The binder covers a patch of helices, loops and short stretches of strand on a protein from Alcaligenaceae annotated as thiol-disulfide isomerase and thioredoxins. The binder is an antibody Fv, and all its structures and binding outcomes are computed predictions, not measurements.

Target: MPVYTPVSAPAATLAAADAPPSLVVCYCAEWCGTCREYLPPFEALSARHPEYRFAWVDIEEHPELLGDEDVENFPTVLVVREGTPLFYGTLLPHIGHLERLLQAGTPMQSGQPLPDIDALVRSLPAPQDLAGA

Starting design: VH: EVQLVESGGVVVQPGGSLRLSCAASGFTVNSPFKSWVRQAPGKGLEWVSLITPDSSFKYYADSVKGRFTISRDNSKNSLYLQMSSLRAEDTALYYCASDYYFEEEQLFGYERVWGKGTTVTVSS VL: DIQMTQSPSSLSASVGDRVTITCQASQVIYFFLNWYQQKPGKAPKLLIYDADILETGVPSRFSGSGSGTDFTFTISSLQPEDIATYYCQQLSSRSLTFGPGTKVDIK

The predicted pose of the binder on its target:
């Protein structure tokens, strides 16, 4: 349940999903103090929700992973459950709001452009699902 | 036991300027977002402005945008509202509001802690 | 800014009655809505947050429901101390808009 960061060279098997992706993505910038303070509760949330893959995208390091619209306010979060987008937008940095969004099953109704989910999935390292333990 | 105490409300002429202050006591180093909310006599609550803990983002109601500036000084645990180009419709009781400190899970909270307010009257 | 409406603007009811207040947002706000009580001469008090979660120390006769654009606040059995004005507040955007309020009186 780690928080993933994008890599420039895709790991092997990253796009070999048998099921539609479930993602929680936070778009932030290193210079933003609110982002730095949001990361620890975001990481704690990832530990509580192993049904999702959590990712942290620095928008200056990975501008290619944004949608057609610039991210102008932080944190900006994308939630996808089993291939269905549930939320995309700026949140108050109140982690309880994000946690409740993860539990909702209602698809988002906005026609708002989304980031390229397939490109994001291809940029995330594959989980180590065969590690002995 | 966070307490909020507003000050600086006076009678001022239209077009004038005024700075409101809000002092927090019982504070911690990591305070949540803070806001200003006003209530005109006999009217409902109107949200005015919000500032993030590190002042990275400041937000304003459309009715005050360009005339009011929110700021905070975390070393003094204080919140400010600089008002300019005041109008009669700015006459109100001004509250500052905040939440309790919560470790690590909440940078923002709800308006759980309110002061008693400070009255601004804009009158000729 | 997101516009909020409330219905009714005022009501009178007897002690023990069920009271229902509605709130509507001009756009989808998911569950990002709080309810406040304000008694005359007092600062507002948070009663319900995130549409349906009861604040600690608030009596269980108060409840909230709804999501999206339509929200309901209920007092299951009105008490004399519930005379107040009740406000919804959206927290979906960076503006934290209040509804216009509903005044509740005992007849």
């Amino acid at each position: 349940m780690p928080v993933y960061t994008p890599v420039s060279a895709p790991a092997a098997t990253l796009a070999a999903a048998d099921a539609p992706p479930s993602l929680v993505v936070c778009y932030c910038a290193e210079w933003c103090g609110t982002c730095r303070e949001y990361l620890p509760p975001f990481e704690a949330l990832s530990a509580r929700h192993p049904e999702y893959r959590f990712a942290w995208v620095d928008i200056e390091e990975h501008p290619e992973l944004l949608g057609d619209e610039d991210v102008e306010n932080f944190p900006t979060v994308l939630v996808v459950r089993e291939g269905t987008p549930l939320f995309y937008g700026t949140l108050l940095p109140h982690i309880g709001h994000l946690e409740r969004l993860l539990q909702a099953g209602t698809p988002m109704q906005s026609g708002q452009p989304l980031p390229d989910i397939d490109a994001l999935v291809r940029s995330l390292p594959a989980p180590q699902d065969l590690a002995g333990a | 036991e966070v307490q909020l105490v507003e000050s600086g409300g006076v009678v001022v002429q239209p077009g004038g300027s005024l700075r409101l202050s809000c002092a927090a006591s019982g504070f911690t180093v990591n305070s949540p977002f803070k806001s200003w909310v006003r209530q005109a006599p006999g009217k409902g609550l109107e949200w005015v402005s919000l500032i993030t803990p590190d002042s990275s983002f400041k937000y304003y109601a459309d009715s005050v945008k360009g005339r009011f500036t929110i700021s905070r000084d975390n070393s003094k645990n204080s919140l400010y509202l600089q008002m300019s180009s005041l109008r009669a419709e700015d006459t109100a009781l001004y509250y500052c509001a905040s939440d309790y400190y919560f470790e690590e899970e909440q940078l923002f909270g709800y308006e759980r802690v309110w002061g008693k307010g400070t009255t601004v009257t804009v009158s000729s | 800014d997101i516009q909020m409406t409330q219905s009714p603007s005022s009501l009178s009811a007897s002690v023990g009655d069920r009271v229902t207040i509605t709130c509507q947002a001009s756009q989808v706000i998911y569950f990002f809505l709080n309810w406040y009580q304000q008694k005359p001469g007092k600062a507002p008090k948070l009663l319900i947050y995130d549409a349906d979660i009861l604040e600690t120390g608030v009596p269980s006769r108060f409840s909230g429901s709804g999501s999206g654009t339509d929200f309901t606040f209920t007092i299951s059995s009105l008490q004399p101390e519930d005379i107040a004005t009740y406000y919804c507040q959206q927290l979906s955007s960076r503006s934290l808009t209040f509804g216009p309020g509903t005044k509740v009186d005992i007849k």

Numbering runs sequentially along each chain, not by an antibody scheme. Binder residues are marked heavy or light, and unmarked residues belong to the target. Initially, CDR-H2 lies against Cys32, Gly33, Thr34 and Phe74, CDR-H3 covers the region around Tyr38, Pro93 and His94, and the light chain meets Phe87, Leu91 and the helix bearing His97, Arg100 and Leu101. Each variant is made from the incumbent, the best design so far, and compared with it.

Carrying heavy Tyr101→Asp, the Fv is predicted to bind more weakly than the incumbent. This CDR-H3 tyrosine has no consistent contact with the target, and the variant cannot be placed reliably, so contacts do not explain the loss. The ring may help support its own loop, and it stays.

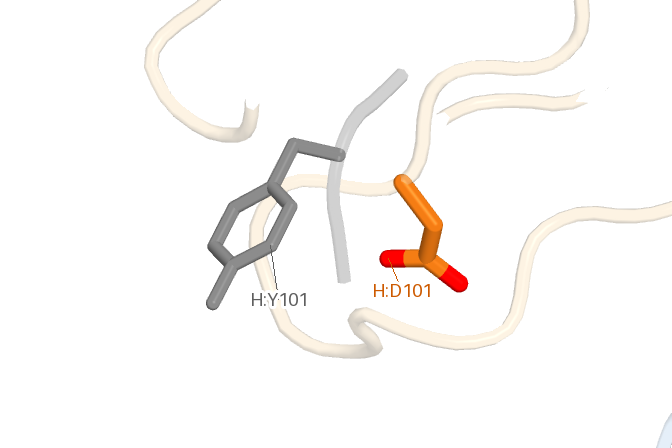
Heavy Tyr101→Asp overlaid on the earlier pose, with the old side chain gray, the new one orange and no target residue (otherwise blue) near enough to draw. These views use one predicted model apiece and draw its polar contacts as dashes; a bond that most other predictions lack is treated as absent in the text.

Modelled engagement of the target by the light Phe32→Leu variant falls sharply. In CDR-L1, the phenylalanine rests against Leu91, His97 and Leu101, whereas leucine yields no dependable binding arrangement. Hydrophobicity alone seems insufficient where a broad, flat ring spans these residues. The edit is dropped.

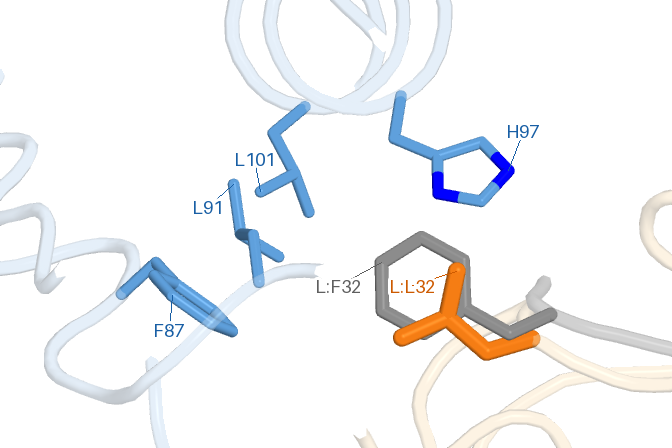
Light Phe32→Leu beside target Phe87, Leu91, His97 and Leu101.

Heavy Tyr110→Lys is likely a large setback for predicted binding. The CDR-H3 tyrosine lies against His94 and His97 and hydrogen-bonds to the latter. With lysine, the placement of the Fv becomes uncertain, plausibly because a flexible cation cannot supply both a ring face and a well-positioned hydroxyl. Tyrosine is kept.

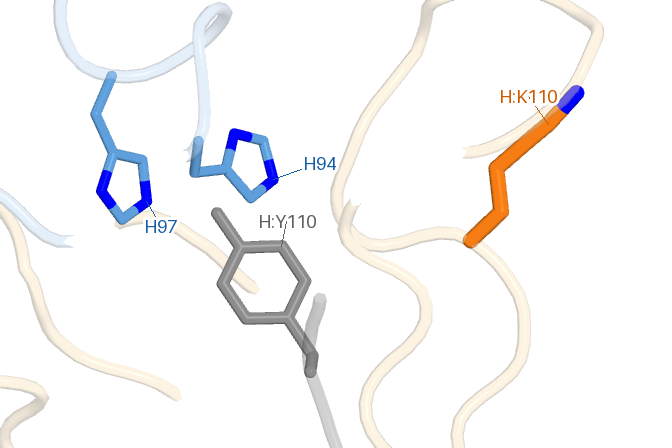
Heavy Tyr110→Lys overlaid on the earlier pose, with target His94 and His97.

With heavy Ser56→Asn, computed engagement is reduced relative to the incumbent. The CDR-H2 serine only grazes Gly33 and Thr34. Asparagine extends that glancing contact to Trp31 and Cys32, and light Leu91 settles against Leu92. These contacts offer no clear cause for the decline, and the edit is set aside.

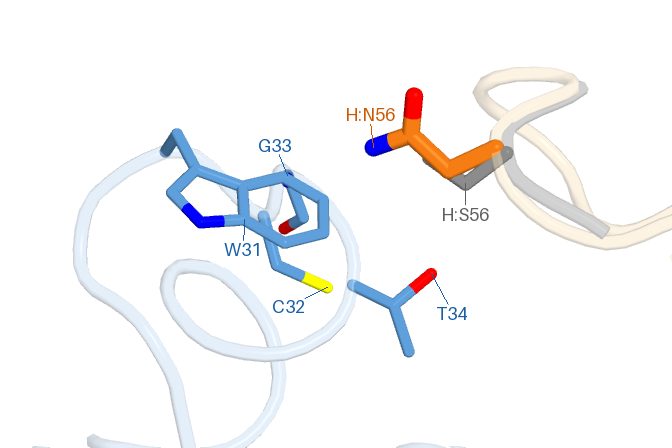
Heavy Ser56→Asn near target Trp31, Cys32, Gly33 and Thr34.

Carrying heavy Gly109→Arg, the Fv is expected to bind about as well as the incumbent. The CDR-H3 glycine brushes His94, while arginine finds no lasting partner. Elsewhere, heavy Tyr59 gains a hydrogen bond to Asn73, heavy Tyr101 meets His94 and heavy Phe108 meets Ile95, but heavy Leu107 leaves Glu37, Tyr38 and Pro93. The gains and losses appear to cancel, and the incumbent stands.

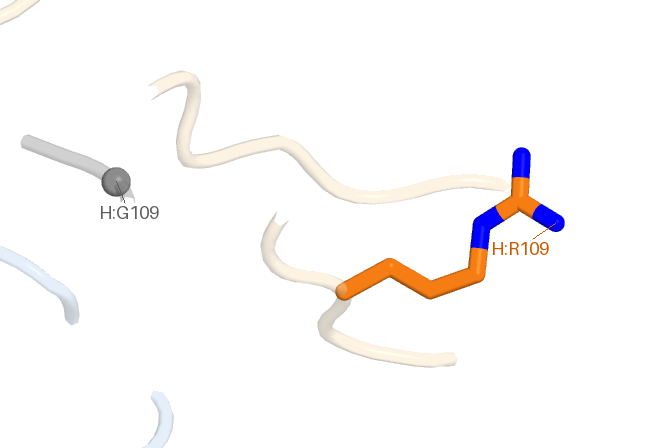
Heavy Gly109→Arg, with the old binder overlaid on the new pose and no target residue near enough to draw.

Predicted engagement wanes in the light Tyr30→Leu variant. The CDR-L1 tyrosine sits against Phe87 on a target strand, and the leucine variant has no trustworthy pose. A contact between aromatic rings may suit this spot better than a shorter, branched side chain does, so tyrosine remains.

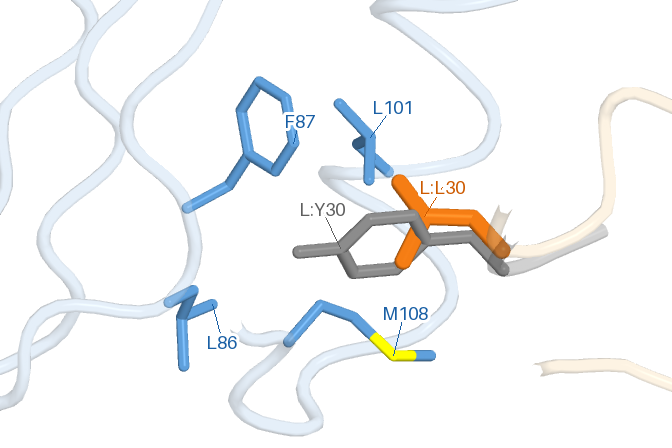
Light Tyr30→Leu with target Leu86, Phe87, Leu101 and Met108.

Heavy Gln106→His is predicted to be a setback. Glutamine in this CDR-H3 position leans on His94, but histidine holds no steady contact, and neighbouring heavy Leu107 loses its packing against Glu37, Tyr38 and Pro93. The cost may therefore come from a shift in the loop as well as from the side chain itself. The edit is not kept.

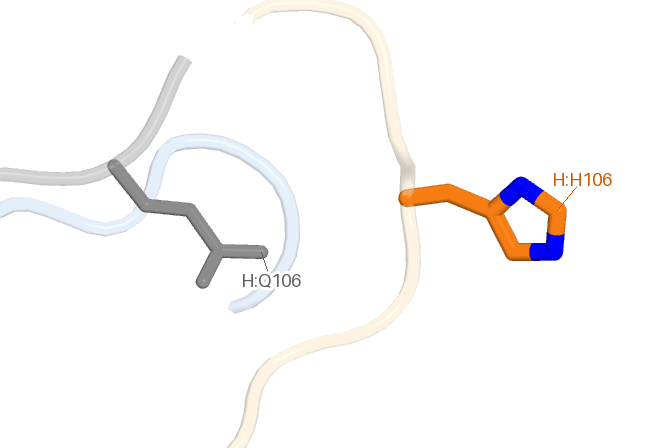
Heavy Gln106→His, with the old binder overlaid on the new pose and no target residue within drawing range.

With light Phe31→Lys, modelled engagement is greatly reduced. This CDR-L1 ring lies along the target helix at His97, Arg100 and Leu101, and no convincing pose emerges without it. Lysine probably sacrifices nonpolar surface while bringing a positive charge close to Arg100. The incumbent is unchanged.

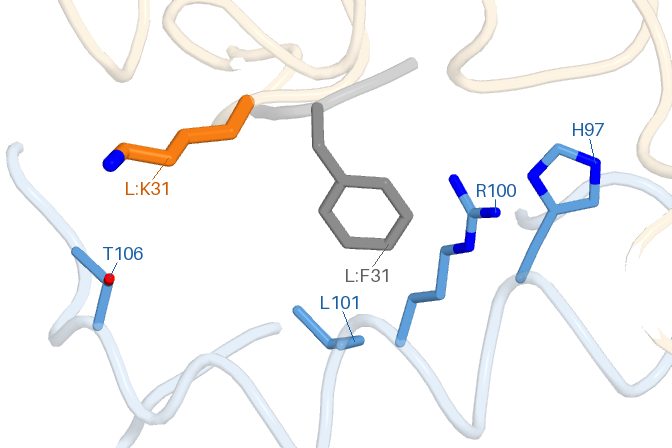
Light Phe31→Lys beside target His97, Arg100, Leu101 and Thr106.

Carrying light Leu91→Ile, the Fv is predicted to be a weaker binder than the incumbent. The CDR-L3 leucine makes only marginal contact with Leu92, yet its isomer leaves the complex poorly defined. So faint a contact hardly explains the result, although branching nearer the backbone could disturb the loop. Leucine stays.

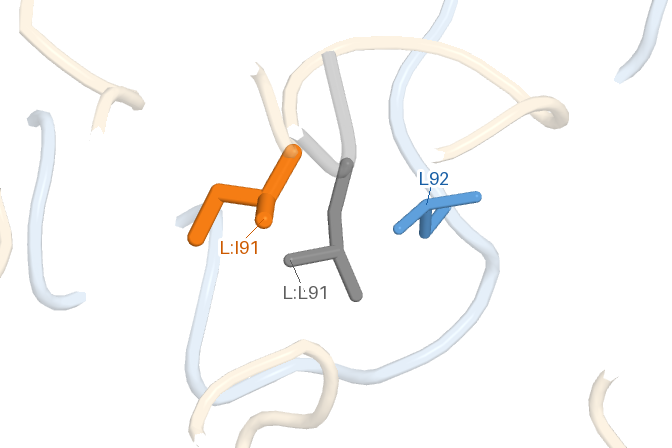
Light Leu91→Ile next to target Leu92.

Computed engagement by the light Arg94→Tyr variant intensifies greatly. Arginine in this CDR-L3 position merely skims Asn73. Tyrosine fits against Thr90, Leu92 and Pro93 and hydrogen-bonds to the backbone of Phe74, while light Leu91 closes onto Leu92. A ring on this largely nonpolar surface, with a polar anchor, apparently outweighs the loss of the hydrogen bonds from heavy Asp54 to Thr34. This variant becomes the incumbent.

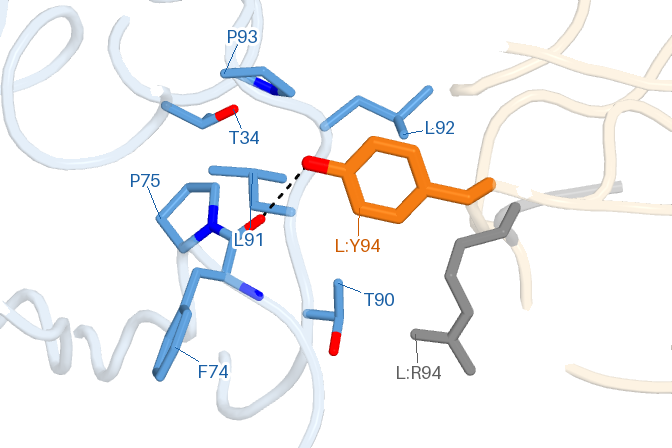
Light Arg94→Tyr among target Thr34, Phe74, Pro75, Thr90, Leu91, Leu92 and Pro93.

Heavy Glu105→Tyr is likely a wash for predicted binding. The CDR-H3 glutamate just reaches Pro41, whereas tyrosine rests against it, and heavy Phe108 and heavy Tyr110 gain packing with His94. The added contact brings no evident benefit, perhaps because Pro41 lies toward the rim of the site. Glutamate is retained.

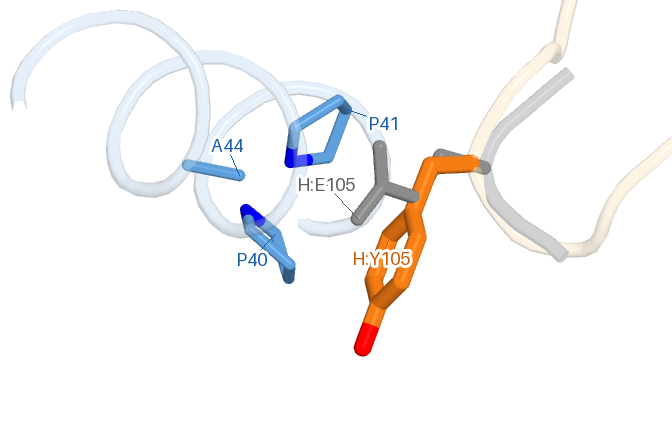
Heavy Glu105→Tyr near target Pro40, Pro41 and Ala44.

With light Phe32→His, expected engagement drops far below that of the incumbent. Histidine keeps the contact with His97 but gives up Leu91 and Leu101, and a new salt bridge from heavy Glu105 to Arg48 does not compensate. Taken with the leucine variant, this suggests that the position needs a ring that is both large and nonpolar. Phenylalanine stays.

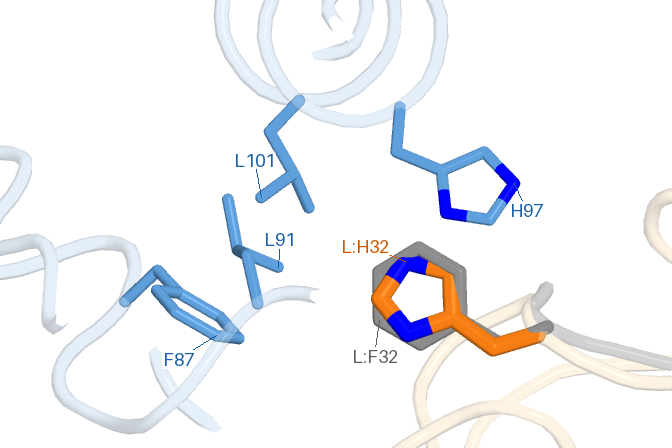
Light Phe32→His beside target Phe87, Leu91, His97 and Leu101.

Carrying light Tyr94→Ile, the Fv is predicted to bind much more weakly than the incumbent. Isoleucine contacts Asn73 but loses Thr90, Leu92, Pro93 and the hydrogen bond to the Phe74 backbone, although heavy Phe108 picks up His94. Since both arginine and isoleucine fall well short, tyrosine's advantage probably comes from its ring and hydroxyl rather than simply from removing a charge. It is carried forward.

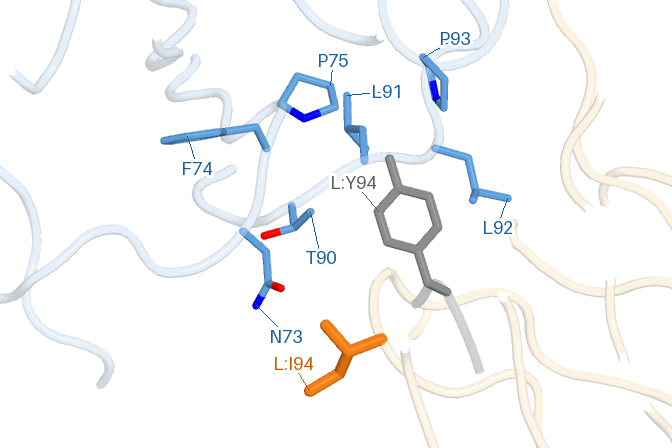
Light Tyr94→Ile among target Asn73, Phe74, Pro75, Thr90, Leu91, Leu92 and Pro93.

Modelled engagement weakens in the heavy Phe57→Tyr variant. The CDR-H2 ring keeps its contacts with Cys32 and Phe74, adding Thr34 and a hydrogen bond to the Phe74 backbone, while heavy Ser56 bonds to Thr34. However, heavy Asp54 now sits near the like-charged Glu37. That repulsion, or the cost of stripping water from the hydroxyl, may exceed the gains. The edit is dropped.

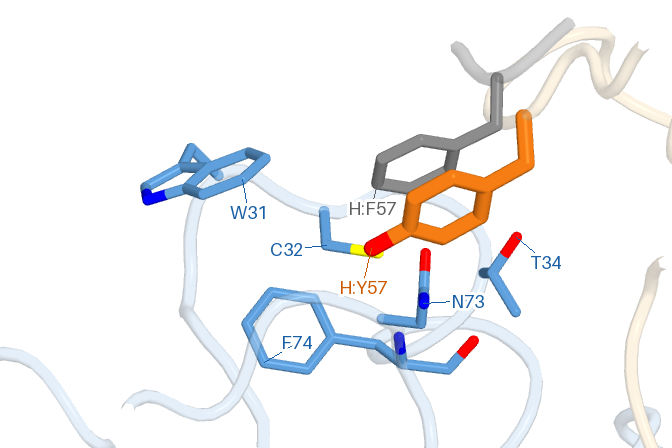
Heavy Phe57→Tyr with target Trp31, Cys32, Thr34, Asn73 and Phe74.

Heavy Thr52→Asp is predicted to be an improvement. The CDR-H2 threonine scarcely reaches Thr34, whereas aspartate hydrogen-bonds to it. Heavy Phe108 also gains a backbone hydrogen bond with His94, heavy Tyr110 packs against His94, and light Tyr94 meets Asn73. A carboxylate is a good acceptor for a threonine hydroxyl and may restore the anchor that heavy Asp54 once provided. This variant becomes the incumbent.

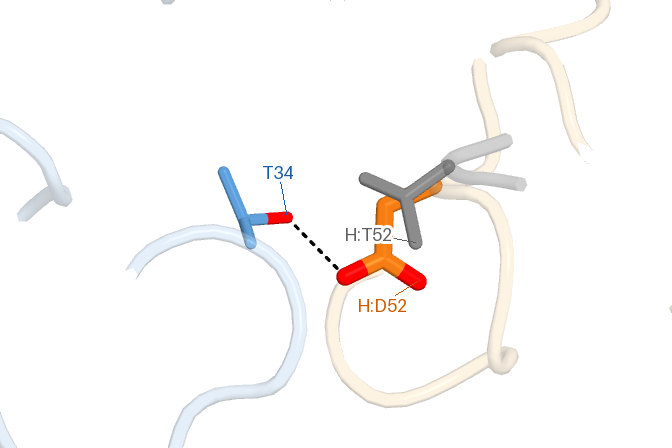
Heavy Thr52→Asp next to target Thr34.

With heavy Gln106→Gly, computed engagement is reduced. The glutamine's contact with His94 disappears, and heavy Leu107 comes away from Thr34, Glu37 and Pro93. New contacts from heavy Asp54 to Gly33 and from heavy Tyr101 to His94 do not make up the difference. Histidine and glycine both unseat the adjacent leucine, which suggests that glutamine helps position this part of CDR-H3. It is kept.

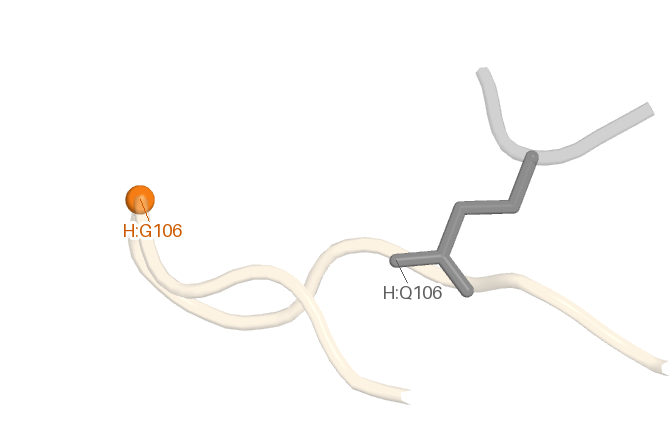
Heavy Gln106→Gly, with the old binder overlaid on the new pose and no target residue close enough to show.

The best design overall carries heavy Thr52→Asp/light Arg94→Tyr. It has a confidently modelled interface and is predicted to bind far better than the starting Fv.

Final design: VH: EVQLVESGGVVVQPGGSLRLSCAASGFTVNSPFKSWVRQAPGKGLEWVSLIDPDSSFKYYADSVKGRFTISRDNSKNSLYLQMSSLRAEDTALYYCASDYYFEEEQLFGYERVWGKGTTVTVSS VL: DIQMTQSPSSLSASVGDRVTITCQASQVIYFFLNWYQQKPGKAPKLLIYDADILETGVPSRFSGSGSGTDFTFTISSLQPEDIATYYCQQLSSYSLTFGPGTKVDIK

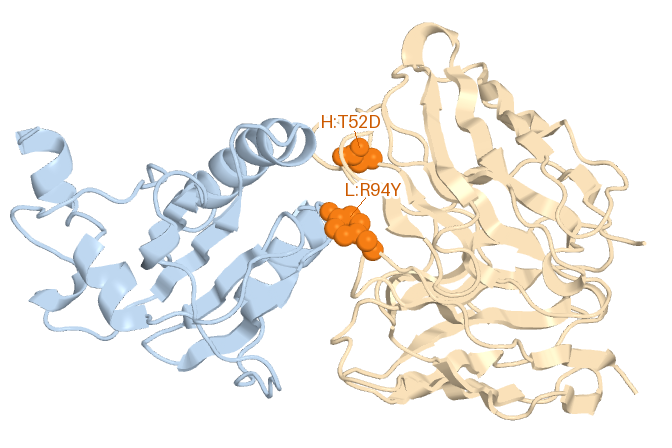
The whole final complex, with the target pale blue, the binder pale orange and the side chains of heavy Thr52→Asp/light Arg94→Tyr as orange spheres.

Against this target, the predictions favor aromatic side chains over the surface running from Phe87 to Leu101. Light Tyr30 covers Phe87, while light Phe31 and light Phe32 present nonpolar rings to the helix at His97 and Leu101. Heavy Tyr110 combines packing at His94 with a hydrogen bond to His97. Light Tyr94, the source of the largest predicted gain, lies across Thr90, Leu92 and Pro93 while bonding to the Phe74 backbone. Heavy Phe57 adds a plain ring at Trp31, Cys32 and Phe74.

Around these rings, the favored design places a short acceptor, heavy Asp52, at Thr34 and keeps heavy Gln106 against His94, with hydrophobic heavy Leu107 and heavy Phe108 around Pro93. Light Asp50 and light Asp52 supply polar partners for His97 and Arg100. The case for those last four binder residues rests on modelled contacts, since none is edited.

The predictions argue against replacing the interface rings with aliphatic, charged or smaller polar side chains, adding a hydroxyl at heavy Phe57, or swapping heavy Gln106 for histidine or glycine. They also favor leaving heavy Tyr101, heavy Ser56 and light Leu91 as they are, however little these seem to touch. Extra contact alone, as at Pro41, is not enough: the edits that help turn a glancing side chain into a hydrogen-bonded one while keeping the aromatic contacts in place.